# Mutating a minibinder against a NifU N-terminal domain protein

Target, a NIF system FeS cluster assembly NifU N-terminal domain-containing protein: MNKDFDQFVDNLQKEIIKKEIKDHNEKIVDLFHNPINMGKPPDEDITVFEERRGGPKGYFLGLYLMIEDKLIIKAHFETDGCGVMVAIGSQLTLLLEGKSIESAENLKPEEIDKALMGVPQDEFHCIDLAIETLKSIIKKYTYK

Starting binder, 64 residues long: SFEKELEKFLDKGSNKKETAREVIKDMLESGQAYFTEEFLRGLADGFDMSLEEMKEIYKEVLNQ

Folding the sequences together gives this model.
């Protein structure tokens, strides 16, 4: 690869990222490209799994929790949704790790929105799906 | 300007699909860990390809 090609690639990448930041913000775009806890963990790290579908096109969010002594030790997610759903899934897992089941059950949509520095209103349904999935997985864990 | 720069690489014997593969590989090697659908759409627009074609190319690169 010569330096003309490397410069072309760098300029293209920067231009696409600039457009993404214009539509969202730097925090969300960073999580677009550097997701955290994305992917199914090893089976031995899965205490409970839950998925839900939502949105106009029926995208899914899957959530995996490793729970010990009523504490969430690890959280992982999967989604086929848009980049905002990837950012929300990442942020959700970060907010969950280290929390008790009771604290996690009381997580509010506003906490996710605030941690992401504001999610556009037309994408707030992704946060709703995240909270619904969280409540469902905790219910599943609690009631067998 | 981007279209003109891309045409230079295509005229040097590379096809559009091969150039897109090399672009994706270079971006991954430089540290971008994940390509969102929105990012792939930006690439597809730049290469005058469908989003589905670009998604396929991305998957191929990840599996190599």
């Amino acid at each position: 690869m010569n330096k003309d090609f490397d410069q072309f690639v760098d300029n293209l990448q920067k231009e696409i990222i600039k457009k993404e930041i214009k539509d969202h913000n730097e925090k969300i775009v960073d999580l677009f490209h550097n997701p955290i806890n994305m992917g199914k963990p090893p089976d031995e790290d899965i205490t409970v799994f839950e998925e839900r579908r939502g949105g106009p096109k029926g995208y899914f969010l899957g959530l995996y929790l490793m729970i010990e002594d009523k504490l969430i030790i690890k959280a992982h997610f999967e989604t086929d949704g848009c980049g905002v759903m990837v950012a929300i899934g990442s942020q959700l897992t970060l907010l969950l790790e280290g929390k008790s089941i009771e604290s996690a059950e009381n997580l509010k949509p506003e906490e996710i929105d605030k941690a992401l520095m504001g999610v556009p209103q037309d994408e707030f349904h992704c946060i709703d799906l995240a909270i619904e999935t969280l409540k469902s997985i905790i219910k599943k864990y609690t009631y067998k | 300007s981007f279209e003109k720069e891309l045409e230079k690489f295509l005229d040097k014997g590379s096809n559009k699909k091969e150039t897109a593969r090399e672009v994706i590989k270079d971006m991954l090697e430089s540290g971008q860990a994940y390509f969102t659908e929105e990012f792939l759409r930006g690439l597809a627009d730049g290469f005058d390809m469908s989003l589905e074609e670009m998604k396929e190319i991305y998957k191929e690169v990840l599996n190599q």

The site ran along a helix near the target's N terminus, where nonpolar F5, F8, V9, L12 and I16 lay among polar residues such as D6, Q13, K19 and D23. It continued onto a patch around the target's F32, H33 and G83. The binder faced it with three helices and the loop between helices 2 and 3.

All structures and outcomes here were computed, not measured. Each round made one mutation in the binder and compared the variant with the running best.

## Round 1: F39V

F39V, applied to the starting design, yielded a looser predicted binder. On the binder's helix 3, F39 had rested against the target's Q13, I16 and H33, with a backbone hydrogen bond to E20. The valine variant could not be placed reliably on the target, so its contacts were unknown. A short, branched side chain probably could not span the surface that the ring had covered.

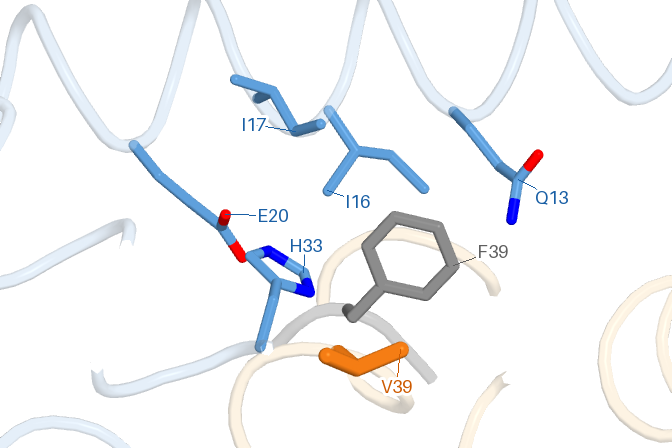
F39V beside target residues Q13, I16, I17, E20 and H33, with the old side chain in gray, the new one in orange and the target's residues in blue. Dashes in these pictures mark polar contacts in a single prediction; the text follows the consensus of the predictions, so the two can differ.

## Round 2: F2Y

Versus the running best, the F2Y variant was predicted to be the weaker binder. F2, at the start of the binder's helix 1, had lain against the target's F8 and L12, and with tyrosine no dependable binding arrangement emerged. Tyrosine adds only a hydroxyl, which may have been costly to bury against these nonpolar residues.

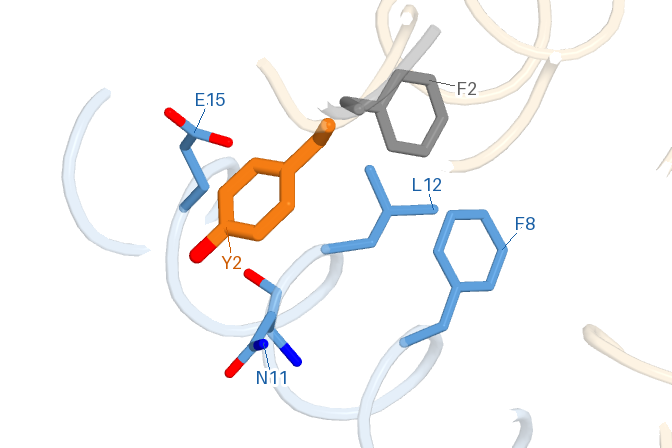
F2Y, with the variant laid onto the earlier design's pose, near target residues F8, N11, L12 and E15.

## Round 3: L6I

The calculations indicated that L6I was roughly neutral toward complex formation. Leucine and isoleucine both reached from helix 1 to the target's F8, suggesting that either nonpolar shape served. The binder's F2 also gained contact with the target's E15, and its D26 with the target's F5, to no clear benefit. The starting design remained the running best.

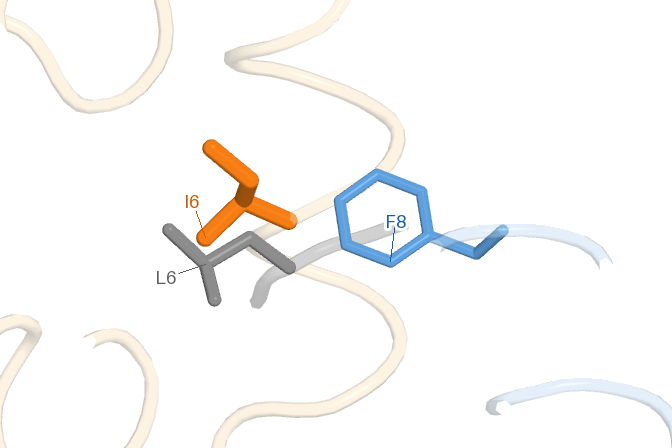
L6I next to the target's F8.

## Round 4: A33K

A33K left the binder holding the target more tightly in the predictions, and it was carried forward. This loop position made a backbone-to-backbone hydrogen bond with the target's H33 both before and after. Elsewhere, the binder's F39 lost its backbone hydrogen bond to the target's E20. These contacts did not explain the improvement.

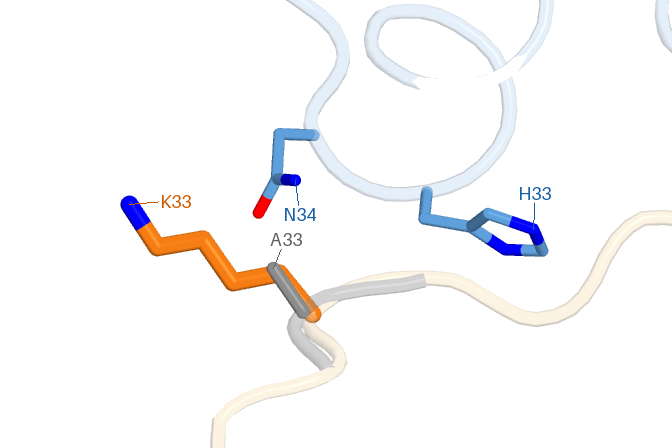
A33K with target residues H33 and N34.

## Round 5: D26R

The D26R variant showed better predicted binding. On the binder's helix 2, D26 had held a negative charge close to the target's negative D6. Arginine formed a salt bridge with D6 and kept the existing contact with the target's V9. Exchanging repulsion for attraction likely accounted for the gain, and D26R joined A33K in the running best.

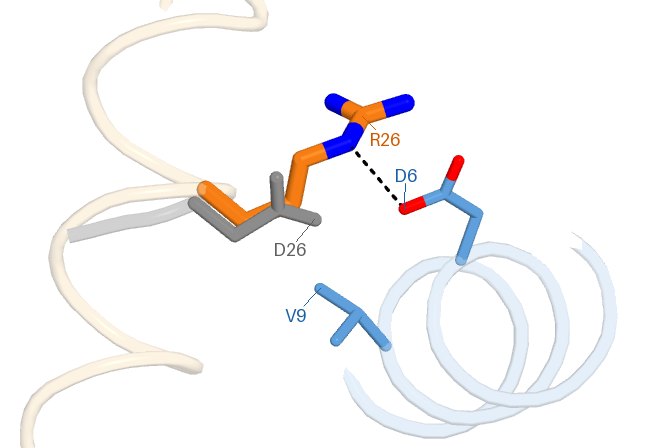
D26R with target residues D6 and V9.

## Round 6: F2W

F2W brought predicted affinity about level with the running best. In that design, the binder's F2 lay against the target's N11, L12 and E15, whereas tryptophan met F8 and L12. This end of helix 1 apparently had room for a larger ring, which suggested that tyrosine's problem had been its hydroxyl rather than its size. Phenylalanine stayed.

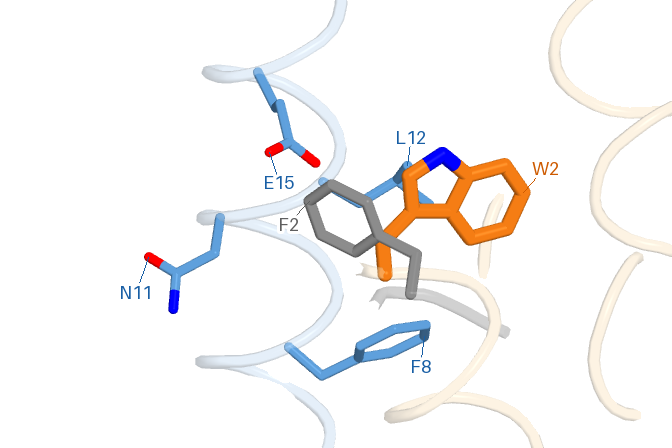
F2W among target residues F8, N11, L12 and E15.

## Round 7: Y34S

Applying Y34S yielded a binder expected to hold the target more loosely. From the binder's loop, tyrosine had reached the target's P35, M38 and V86. Serine preserved backbone hydrogen bonding to the target's H33 and touched H33 and P35, but fell short of M38 and V86. The backbone link alone seemed unable to make up for the ring's nonpolar contacts, so tyrosine was retained.

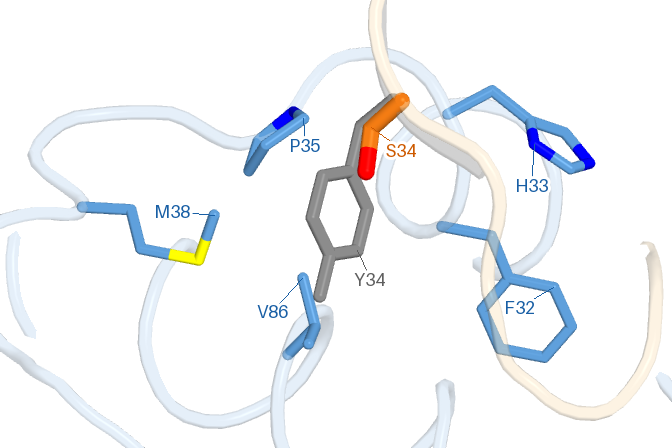
Y34S with target residues F32, H33, P35, M38 and V86.

## Round 8: L43Y

Compared with the running best, the L43Y variant was modelled as a far weaker binder. L43, on the binder's helix 3, had nestled against the target's L12 and I16. With tyrosine, the prediction gave no trustworthy complex. A longer, rigid side chain with a polar tip plausibly fitted this greasy spot poorly, and the mutation was dropped.

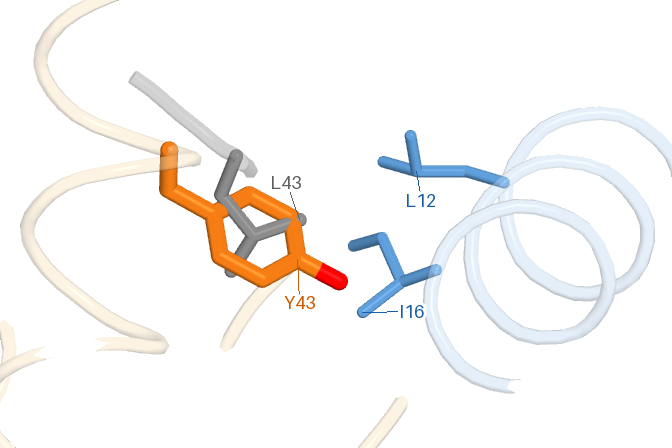
L43Y beside the target's L12 and I16.

## Round 9: T36W

The calculations indicated that T36W strongly disfavored complex formation. Threonine in the binder's loop had sat against the target's F32 and G83, but tryptophan found no consistent contact with the target. The binder's F35 now touched G83, while its Y34 lost the target's V86. The bulky ring may have forced the loop to rearrange, and it was not kept.

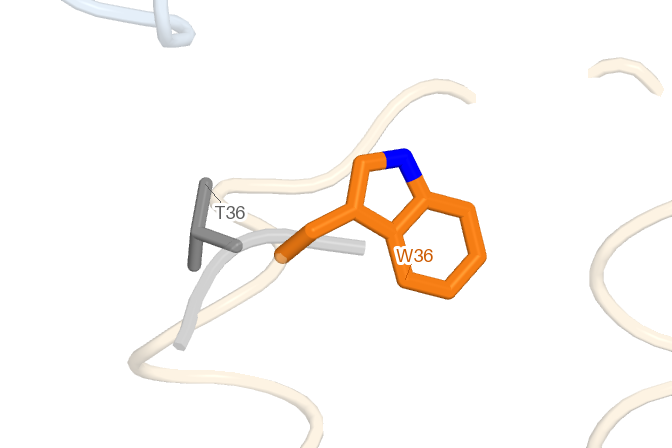
T36W, with the old binder laid onto the new pose and no target residue close enough to be drawn.

## Round 10: M27G

M27G left the binder with a much looser predicted hold on the target. Methionine had extended from helix 2 to the target's V9, L12 and Q13, and the glycine variant had no convincing bound position. Glycine removes the side chain and also tends to destabilize helices, so either effect could have contributed. Methionine stayed.

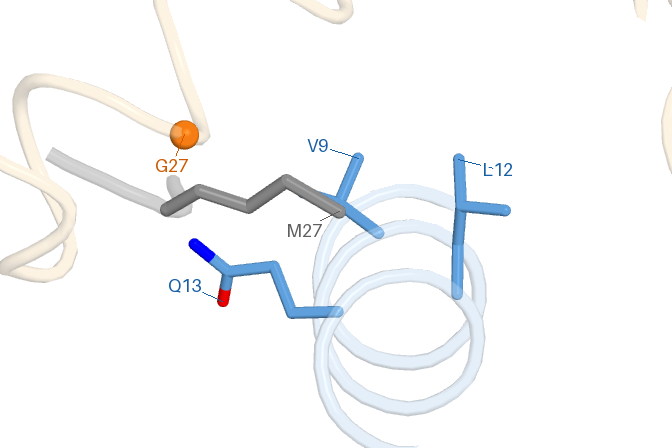
M27G with target residues V9, L12 and Q13.

## Round 11: T36N

The T36N variant showed poorer computed binding and was set aside. Asparagine touched the target's F32 and G83 just as threonine had, so the contacts offered no explanation. Taken with T36W, the result suggested that this loop position suited threonine's compact, branched shape.

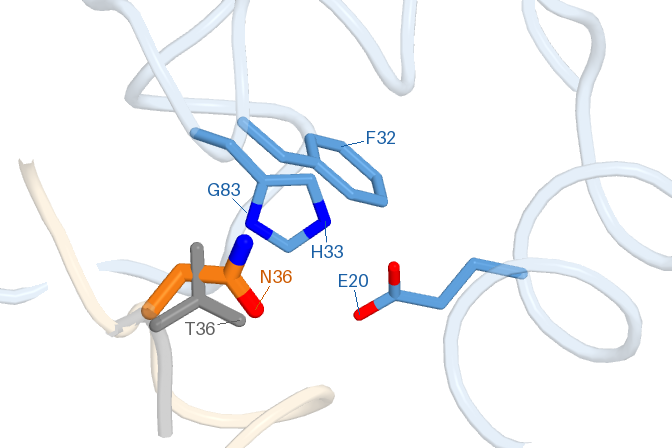
T36N near target residues E20, F32, H33 and G83.

## Round 12: E22S

For E22S, predicted affinity came out about even. Glutamate and serine both touched the target's F5 from helix 2. The binder's R26 switched its salt bridge from the target's D6 to D10 while still touching D6, and the binder's K33 gained contact with the target's N34. The charge at binder position 22 appeared dispensable, but the running best did not change.

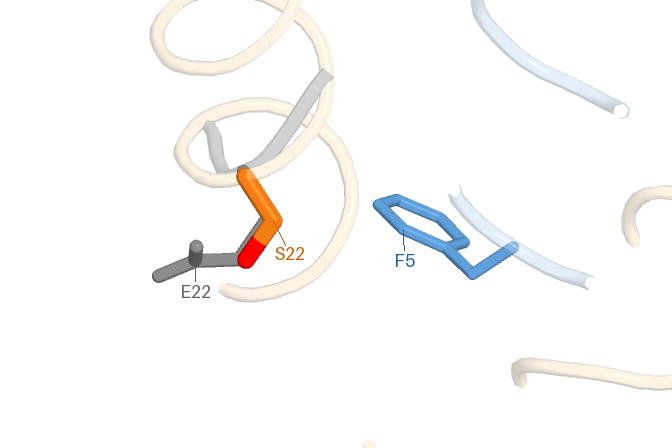
E22S next to the target's F5.

## Round 13: T19I

T19I yielded a binder predicted to be about equivalent to the running best. Both side chains leaned on the target's F5 from helix 2. Making this contact more hydrophobic brought no evident advantage, perhaps because it lay toward the edge of the site. Threonine was retained.

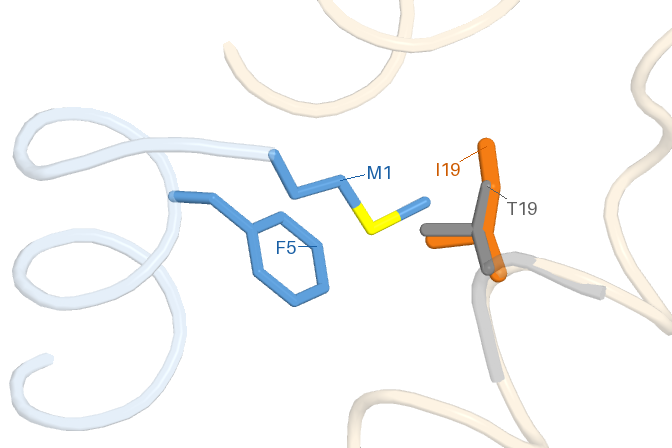
T19I with the target's M1 and F5.

## Round 14: F39A

Against the running best, the F39A variant was by far the weaker predicted binder. The binder's F39 had bridged the target's I16 and H33, and with alanine the complex could not be modelled with confidence. Valine and alanine had now both fared poorly here, consistent with a need for a large side chain. Phenylalanine stayed.

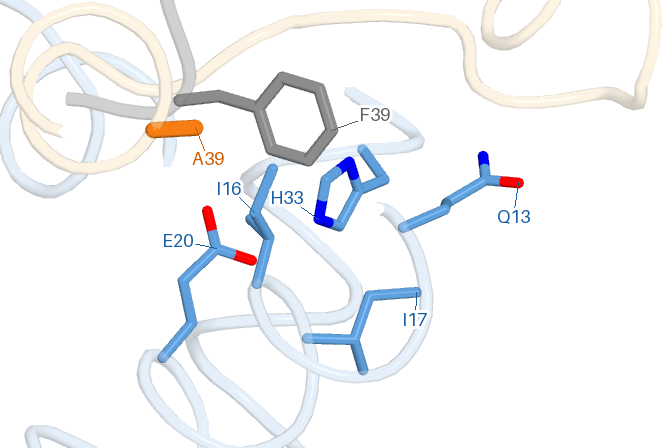
F39A among target residues Q13, I16, I17, E20 and H33.

## Round 15: G42R

The calculations indicated that G42R favored complex formation, and it entered the running best. Glycine on the binder's helix 3 had only grazed the target's I16. Arginine lay along the target's I16 and K19 and formed a salt bridge with D23.

There were possible costs: the new positive charge sat near the target's K19, and the binder's Q32 lost its hydrogen bond to the target's H33. The added packing and salt bridge presumably outweighed them, perhaps helped by arginine's greater tendency to form helices.

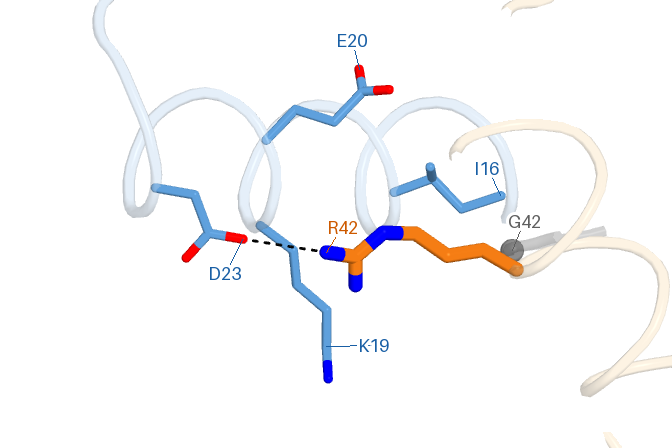
G42R with target residues I16, K19, E20 and D23.

## Round 16: Q32L

Q32L was predicted to leave the binder less tightly bound, and it was not kept. Glutamine in the binder's loop had hydrogen-bonded to the target's Q13 and rested on H33. Leucine touched both, but its side chain could not form that bond. Losing this polar pairing probably mattered more than a backbone hydrogen bond gained between the binder's Y34 and the target's H33.

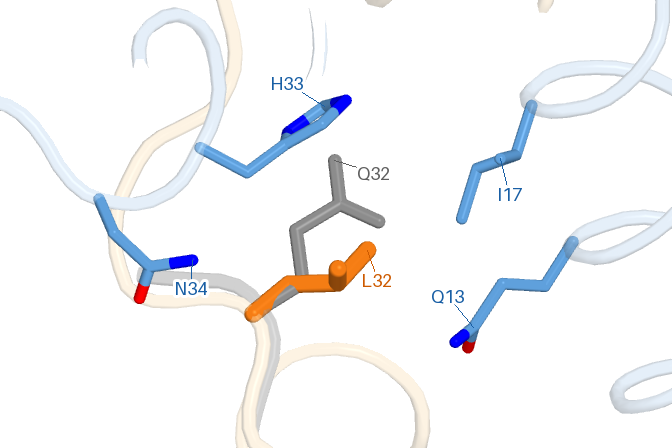
Q32L with target residues Q13, I17, H33 and N34.

## The final design

The best design overall carried D26R, A33K and G42R: SFEKELEKFLDKGSNKKETAREVIKRMLESGQKYFTEEFLRRLADGFDMSLEEMKEIYKEVLNQ

Its predicted binding was far better than that of the starting design, and its interface was modelled with confidence.

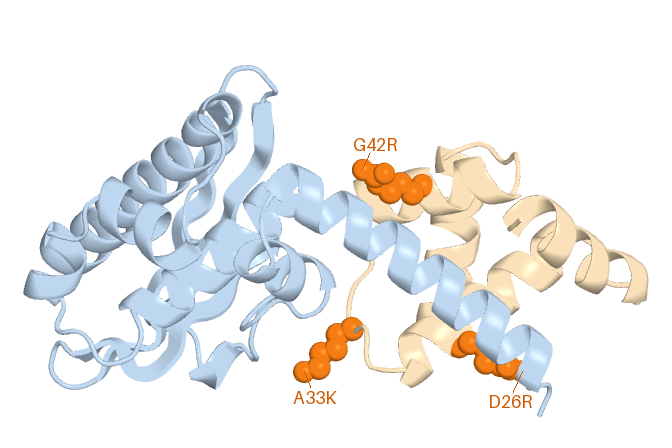
The whole final complex, with the target in pale blue, the binder in pale orange and the side chains that differ from the start as orange spheres.

## What this target wants from a binder

The predictions favored a well-fitted nonpolar core, with the binder's M27, F39 and L43 covering the target's V9, L12 and I16. That meant a long, flexible side chain at 27, an aromatic ring at 39 and an aliphatic residue at 43. Beside this core, they favored arginine at binder positions 26 and 42, within reach of the target's acidic D6 and D23.

In the binder's loop, whose backbone paired with the target's H33, the preferred side chains were a hydrogen-bonding glutamine at 32, an aromatic at 34 and a compact threonine at 36. Lysine outperformed alanine at 33 for reasons that remained unclear. Binder positions 6, 19 and 22 tolerated the substitutions tried, and position 2 accepted tryptophan.

The predictions argued against shrinking binder residues 27, 34 or 39, putting bulky rings at 36 or 43, and leaving a negative charge opposite the target's D6. They also disfavored the subtler swaps F2Y, Q32L and T36N, so matching a side chain's size was not enough when its polarity or shape changed.